An antibody Fv against shufflon protein B

The surface this antibody covers on shufflon protein B, from Salmonella enterica, is a stretch of beta strands and their adjoining loops, where aromatic side chains lie among small and polar ones.

Target sequence, possibly a single domain of the protein: MCQSGIWQNVGAGNIQVVSVTAEAWRFPSTTAWCPAGKKVTGGGANCFTPGGSIWLVHSTPAGDNGWVATCDTTQNQYATIIVHALCL

Starting heavy and light variable domains: VH: DVQLQESGPSLVKPSQTLSLTCSVTGDFVAHHYWSWIRKFPGNRLEYMGYVKFNGDTVYNPSLKSRISITRDTSKNQYYLDLNSVTTEDTATYYCANVHLEYWGQGTLVTVSA VL: DIVLTQSPATLSVTPGNSVSLSCRASQSIGKGLHWYQQKSHESPRLLIKAVSILNSGIPSRFSGSGSGTDFTLSINSVETEDFGMYFCQQADPDPSTFGGGTKLEIK

This is the structural model for those sequences.
Amino acid sequence: MCQSGIWQNVGAGNIQVVSVTAEAWRFPSTTAWCPAGKKVTGGGANCFTPGGSIWLVHSTPAGDNGWVATCDTTQNQYATIIVHALCL
Amino acid sequence: DVQLQESGPSLVKPSQTLSLTCSVTGDFVAHHYWSWIRKFPGNRLEYMGYVKFNGDTVYNPSLKSRISITRDTSKNQYYLDLNSVTTEDTATYYCANVHLEYWGQGTLVTVSA
Amino acid sequence: DIVLTQSPATLSVTPGNSVSLSCRASQSIGKGLHWYQQKSHESPRLLIKAVSILNSGIPSRFSGSGSGTDFTLSINSVETEDFGMYFCQQADPDPSTFGGGTKLEIK
């Protein structure tokens, strides 16, 4: 499966990483959803803006099959979040 | 697919509190920022405020003594209360996410004696 | 509060022709300007984010440009489905504000 990148099996479990990118003015936020039949077992997020003054303010499971996160910046500029869901 | 739906009365008397509900499907109210916007007769849009994932709020200063935005995350709903309404509060009210990507259908609320 | 001034208030166009709609901010907002379409009896629809980024599902005949205080929404080869109201919006600083709108109508 390829949703926002390429992954392969790397161990005893078949963990699949789903990555979703979103851009927004001030509060980028998105959810990475696991494929049908898989459950989220972990996740994380990266926040980026050219000015570098940006904060991860929210990172949590979305139900049992996704990971959601939010960044915030007060730099009055466009910002990016990348959310990763670890799916099994 | 994220969907939002406003509900509440279409007619409110002056001096009463206007109360609306936004029901959200396809994502969690608990995990995002959510807004209320209104459109007056004559096509003027006003951003009323938003509630953050932790329940903190940011209100338009023009409304701050009268507005309350709250949530019930167990019902996946958030709410608008606007106190002490006048005929000038007659508008179509919309719920939306904070980035205004997903909008409800809108509900016309008329304030009239 | 930041005032967004849209012009013209009404723009009449024959389908197939191209148009440009103007939005001017009362102070610099960088690239923090967004565009919405609203047709009769419908909710607003996000067209363009941050001046020039097309929202998902929006036809490529829509485009945006500008920075600072002067912004433009362009529609290349207007279609009959494009008639309606167009609004610009700034989201930072608070409070967020909208322009007064431009009505795009058939000539």

Binder residues carry H: for the heavy chain or L: for the light chain, and unprefixed residues belong to the target. Numbering runs sequentially along each chain rather than following an antibody scheme. All structures and binding effects come from a computer model, and none is measured. Each variant is built on the running best, initially the starting design, and compared with it.

Variant 1. H:p.Phe53Gln/L:p.Gly32Ile/L:p.Lys49Pro is predicted to be very harmful and is dropped. In the starting design, H:Phe53 in CDR-H2 rests against Val57 and His58, L:Gly32 in CDR-L1 grazes Trp25, and the framework residue L:Lys49 just reaches Glu23 and Tyr78. The model cannot place the variant reliably. Losing a ring, adding bulk and constraining the backbone could each contribute.

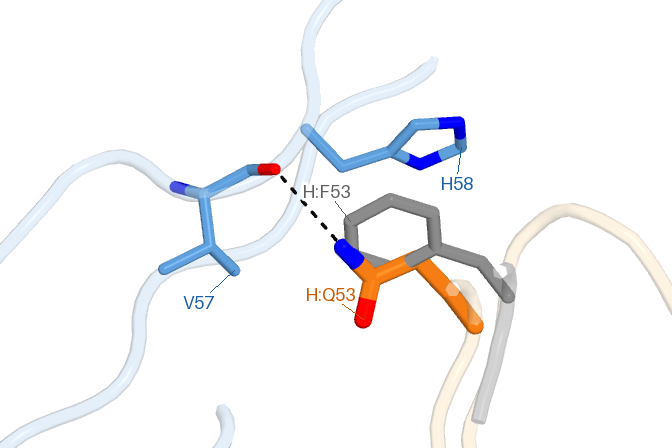
H:p.Phe53Gln beside Val57 and His58, with the old side chain gray, the new one orange and the target's residues blue. Throughout, dashed lines are the polar contacts of just the one model drawn; some don't hold up in repeat predictions, and the text doesn't count them.

Variant 2. H:p.Tyr33Phe scores level with the running best and is not kept. This CDR-H1 position lies against Phe27 with either side chain. The swap removes only a hydroxyl, which suggests that the ring does the useful work in this design.

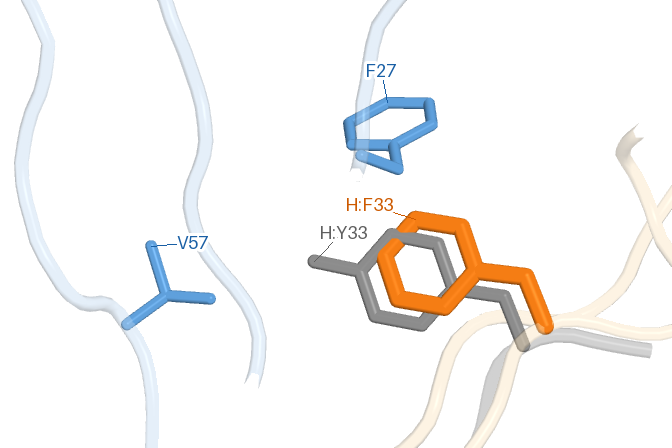
H:p.Tyr33Phe with Phe27 and Val57.

Variant 3. L:p.Ile29Tyr is predicted to be harmful, so isoleucine stays. L:Ile29 in CDR-L1 only brushes Trp25 and Asn76, yet the tyrosine variant has no dependable docking. This position often points inward to support its loop, so a larger ring may disturb the loop's shape.

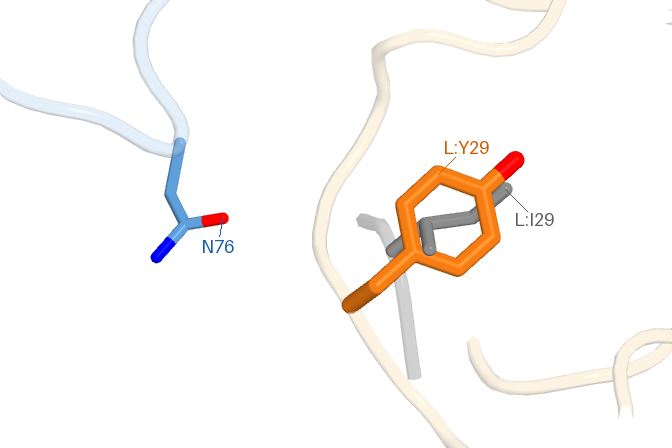
L:p.Ile29Tyr near Asn76.

Variant 4. H:p.Val98Ile is predicted to be harmless, but offers no gain and is left behind. Both branched side chains pack against Phe27 from CDR-H3. With isoleucine present, the neighboring H:His99 loses its own packing there, so the extra carbon may simply redistribute contact around the ring.

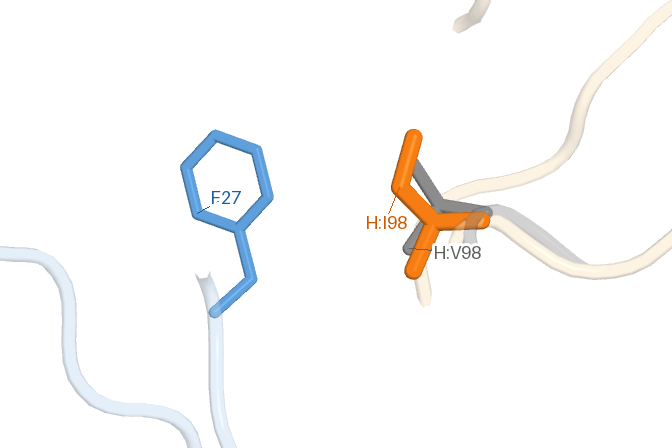
H:p.Val98Ile against Phe27.

Variant 5. H:p.Tyr33Asn/H:p.Phe53Asn/L:p.Asp92Ser scores far below the running best and is discarded. The swaps remove the H:Tyr33 ring from Phe27, the H:Phe53 ring from Val57 and His58, and the charge with which L:Asp92 in CDR-L3 pairs with Arg26. No trustworthy pose emerges. Small polar residues probably cover these patches poorly, though the blame cannot be divided.

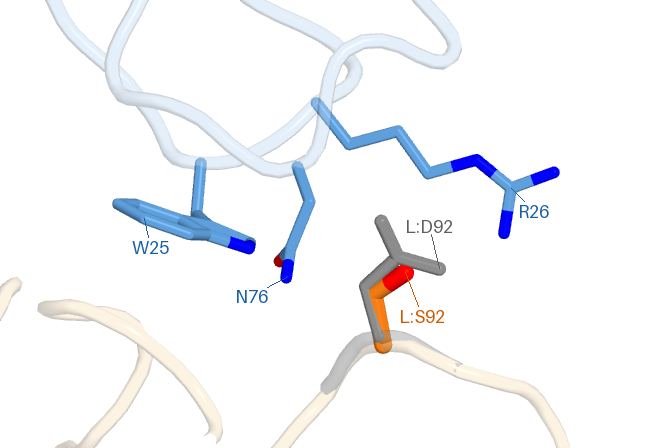
L:p.Asp92Ser with Trp25, Arg26 and Asn76, the variant laid onto the earlier design's pose.

Variant 6. H:p.Gly26Lys/H:p.His99Phe/L:p.Asp94His is predicted to be strongly harmful and goes no further. H:Gly26 in CDR-H1 originally skims the target's Trp33. H:His99 packs against Ala24 and Phe27 and hydrogen-bonds to the Phe27 backbone, while L:Asp94 in CDR-L3 forms a salt bridge with Arg26. The variant's placement is uncertain. Phenylalanine cannot make that hydrogen bond and histidine lacks the negative charge, but no swap is isolated here.

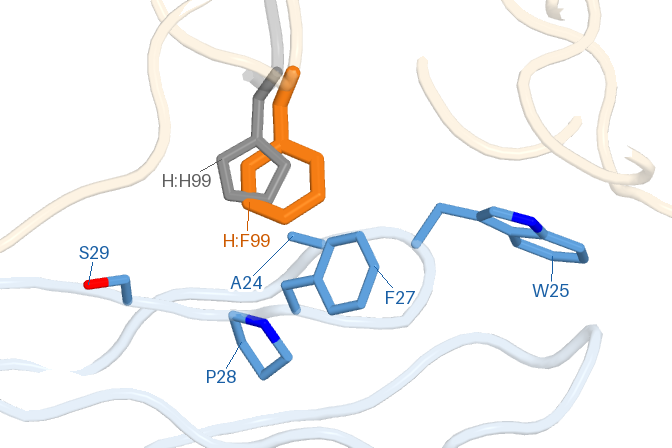
H:p.His99Phe with Ala24, Trp25, Phe27, Pro28 and Ser29.

Variant 7. H:p.His99Asn is predicted to be harmless on its own, leaving the running best unchanged. Asparagine gives up the packing on Ala24 and Phe27 but keeps the hydrogen bond to the Phe27 backbone, suggesting that the polar group matters more than the ring. Elsewhere, L:Lys49 bonds to the Glu23 backbone, and L:Asp92 trades its Arg26 salt bridge for Trp25 packing and a bond to the Asn76 backbone. L:Lys31 slips off Trp25, and the H:His31 backbone loses its bond to His58.

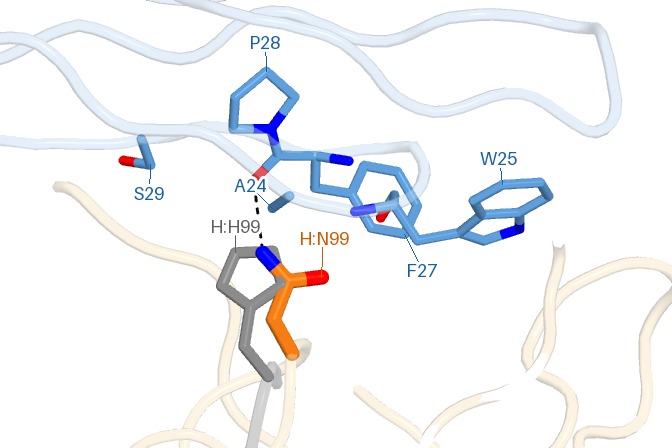
H:p.His99Asn with Ala24, Trp25, Phe27, Pro28 and Ser29.

Variant 8. H:p.Tyr50Pro falls far below the running best, and tyrosine is retained. H:Tyr50 in CDR-H2 is part of the cluster around Phe27. With proline, the model finds no convincing arrangement. Proline removes both the ring and a backbone NH, so lost packing and a distorted strand are both plausible causes.

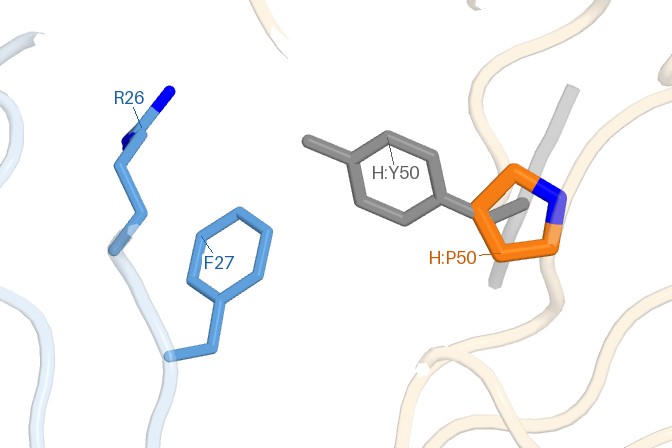
H:p.Tyr50Pro near Arg26 and Phe27.

Variant 9. L:p.Asp92Glu scores about even with the running best and is not adopted. The longer acid still lies against Arg26 and now touches Asn76, but the salt bridge disappears. That particular charge pair seems dispensable, perhaps because L:Asp94 also serves Arg26.

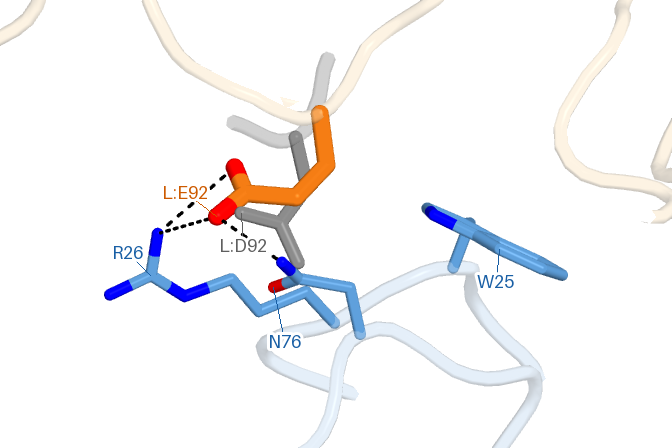
L:p.Asp92Glu with Trp25, Arg26 and Asn76.

Variant 10. H:p.His99Ile is predicted to be harmful and is set aside. The variant has no reliable pose to inspect, but isoleucine's side chain cannot make the bond to the Phe27 backbone that histidine and asparagine share. Together with the phenylalanine in variant 6, this points to a need for a polar side chain here.

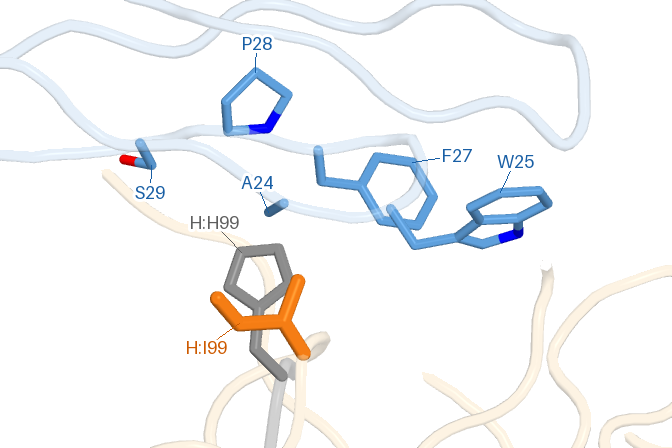
H:p.His99Ile with Ala24, Trp25, Phe27, Pro28 and Ser29.

Variant 11. L:p.Ala50Arg scores far below the running best, so alanine remains. L:Ala50 in CDR-L2 sets its methyl group against Tyr78, and the arginine variant cannot be docked with confidence. A long, charged side chain probably does not fit where the two surfaces approach so closely.

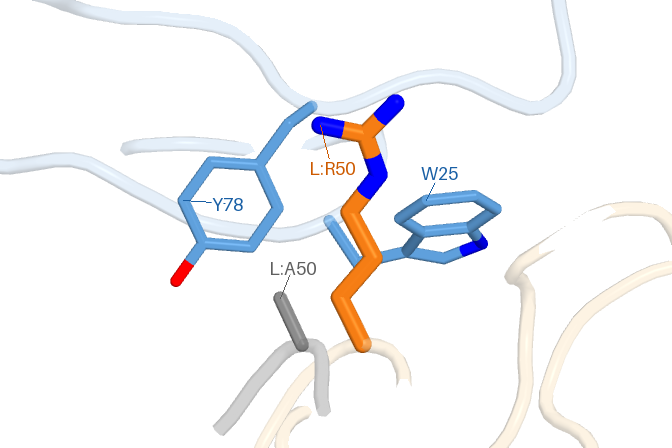
L:p.Ala50Arg near Trp25 and Tyr78.

Variant 12. L:p.Lys31Ile is predicted to be very harmful and is rejected. L:Lys31 in CDR-L1 lies against Trp25, while the isoleucine variant's position is unresolved. Lysine's flexible chain may suit the ring better than a branched one. However, variant 7 loses this contact without penalty, so the contact alone does not explain the drop.

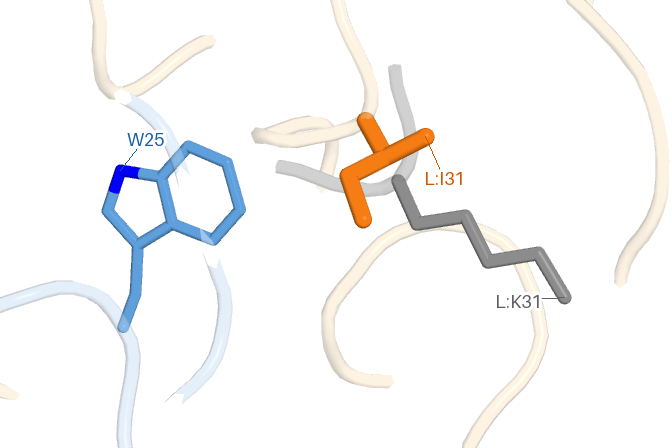
L:p.Lys31Ile beside Trp25.

Variant 13. H:p.His32Arg scores far above the running best and takes its place. In CDR-H1, histidine hydrogen-bonds to Ser29. Arginine keeps that bond, adds one to Thr31 and packs against Thr30. Its reach and multiple donor groups appear well suited to this hydroxyl-rich strand. The gain comes even though H:Phe28 loses contact with Ala62 and the H:His31 backbone lets go of His58.

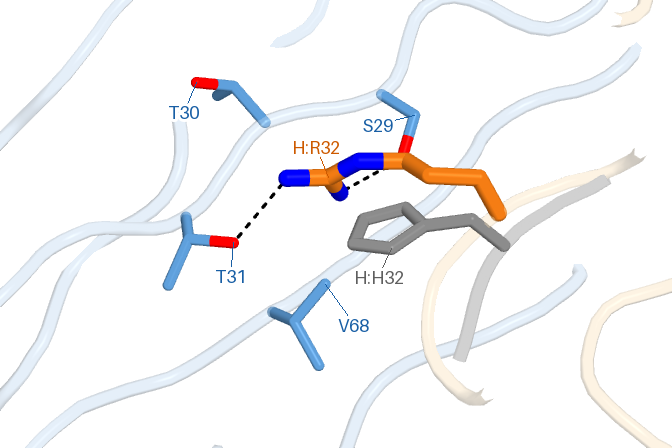
H:p.His32Arg with Ser29, Thr30, Thr31 and Val68.

Variant 14. H:p.His31Tyr/H:p.His99Asn/L:p.Pro95Gln is predicted to be helpful, and all three swaps join H:Arg32 in the new running best. H:Tyr31 keeps histidine's packing on Ala62 and Val68, adds a hydrogen bond to the Gly63 backbone, and bonds to Ser29 through its own backbone. H:Asn99 bonds to the Trp25 backbone, replacing histidine's packing on Ala24 and Phe27 and its bonds to the Arg26 and Phe27 backbones. Position L:95 in CDR-L3 makes no lasting target contact either way. Nearby, H:Tyr33 gains a hydrogen bond to Asp72, L:Ala91 meets Trp25, and L:Pro93 meets Phe27. The fit seems to improve broadly, and no single swap can claim the credit.

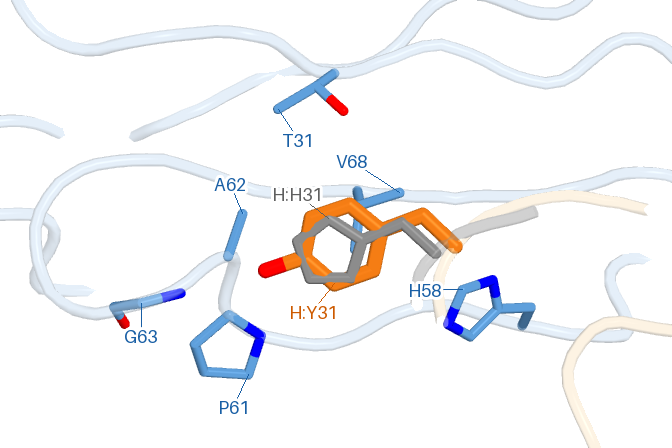
H:p.His31Tyr with Thr31, His58, Pro61, Ala62, Gly63 and Val68.

Variant 15. L:p.Gly32Trp scores below the running best and is not carried forward. Glycine hardly reaches Trp25 and Asn76, whereas tryptophan packs against both and bonds to the Asn76 backbone. L:Asp92 also gains a bond to Asn76. However, L:Ala50 loses Trp25 and L:Pro93 loses Phe27. The bulky ring may buy local contact by displacing the rest of the light chain.

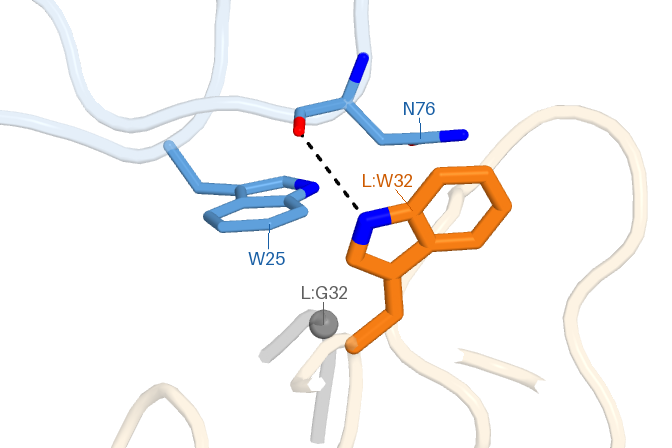
L:p.Gly32Trp with Trp25 and Asn76.

Variant 16. H:p.Tyr33Trp is predicted to be strongly harmful, and the running best stands. Tyrosine here packs against Phe27 and Thr70 and hydrogen-bonds to Asp72. Tryptophan keeps only the Phe27 contact, and the H:Tyr31 backbone loses its bond to Ser29. Since phenylalanine is tolerated in the starting design, the larger ring is a likely problem, possibly compounded by losing the hydroxyl.

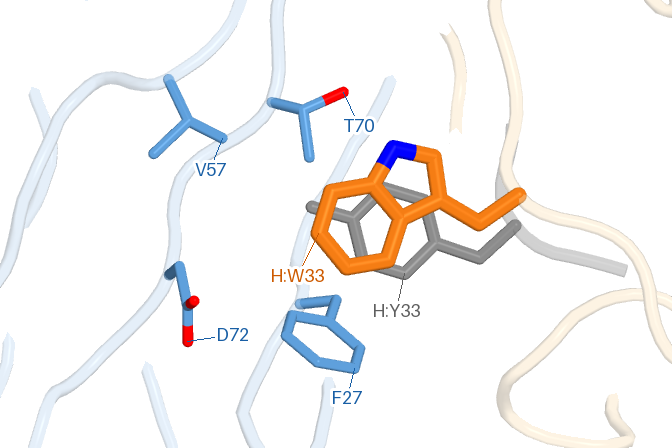
H:p.Tyr33Trp with Phe27, Val57, Thr70 and Asp72.

The overall best is variant 14, which carries H:p.His31Tyr/H:p.His32Arg/H:p.His99Asn/L:p.Pro95Gln. It scores far above the starting design, and its predicted interface is moderately confident.

Final sequences: VH: DVQLQESGPSLVKPSQTLSLTCSVTGDFVAYRYWSWIRKFPGNRLEYMGYVKFNGDTVYNPSLKSRISITRDTSKNQYYLDLNSVTTEDTATYYCANVNLEYWGQGTLVTVSA VL: DIVLTQSPATLSVTPGNSVSLSCRASQSIGKGLHWYQQKSHESPRLLIKAVSILNSGIPSRFSGSGSGTDFTLSINSVETEDFGMYFCQQADPDQSTFGGGTKLEIK

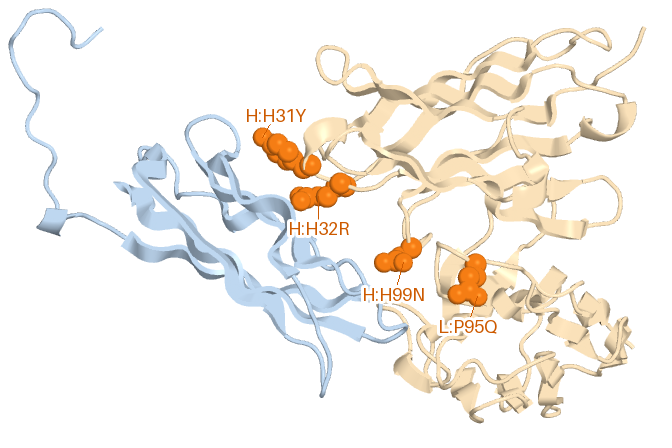
The whole final complex, with the target pale blue, the binder pale orange and the side chains that differ from the start as orange spheres.

The predictions favor a binder that surrounds the target's Phe27 and Trp25 without crowding them. Phe27 takes six-membered rings at H:33 and H:50, valine or isoleucine at H:98, and L:Pro93. Trp25 is met by L:His34 and the small L:Ala50 and L:Ala91, with L:Ala50 and L:Ile53 also covering Tyr78. Further along, H:Phe53 covers Val57 and His58, and H:Phe28 covers Trp33, though neither is tested alone.

Among polar contacts, the clearest predicted gain is arginine at H:32, reaching along Ser29, Thr30 and Thr31. Position H:99 favors a side chain that can bond to the target's backbone, such as asparagine or histidine. Tyrosine at H:31 suits the patch around Ala62, Gly63 and Val68, although it is tested only alongside other swaps. Acids at L:92 and L:94 complement Arg26, with some latitude in length at L:92.

The predictions argue against extra bulk at L:29, L:32 and L:50, tryptophan at H:33, proline at H:50, isoleucine at L:31, and a purely hydrophobic side chain at H:99. They favor new contacts that leave the fit around Phe27 and Trp25 intact.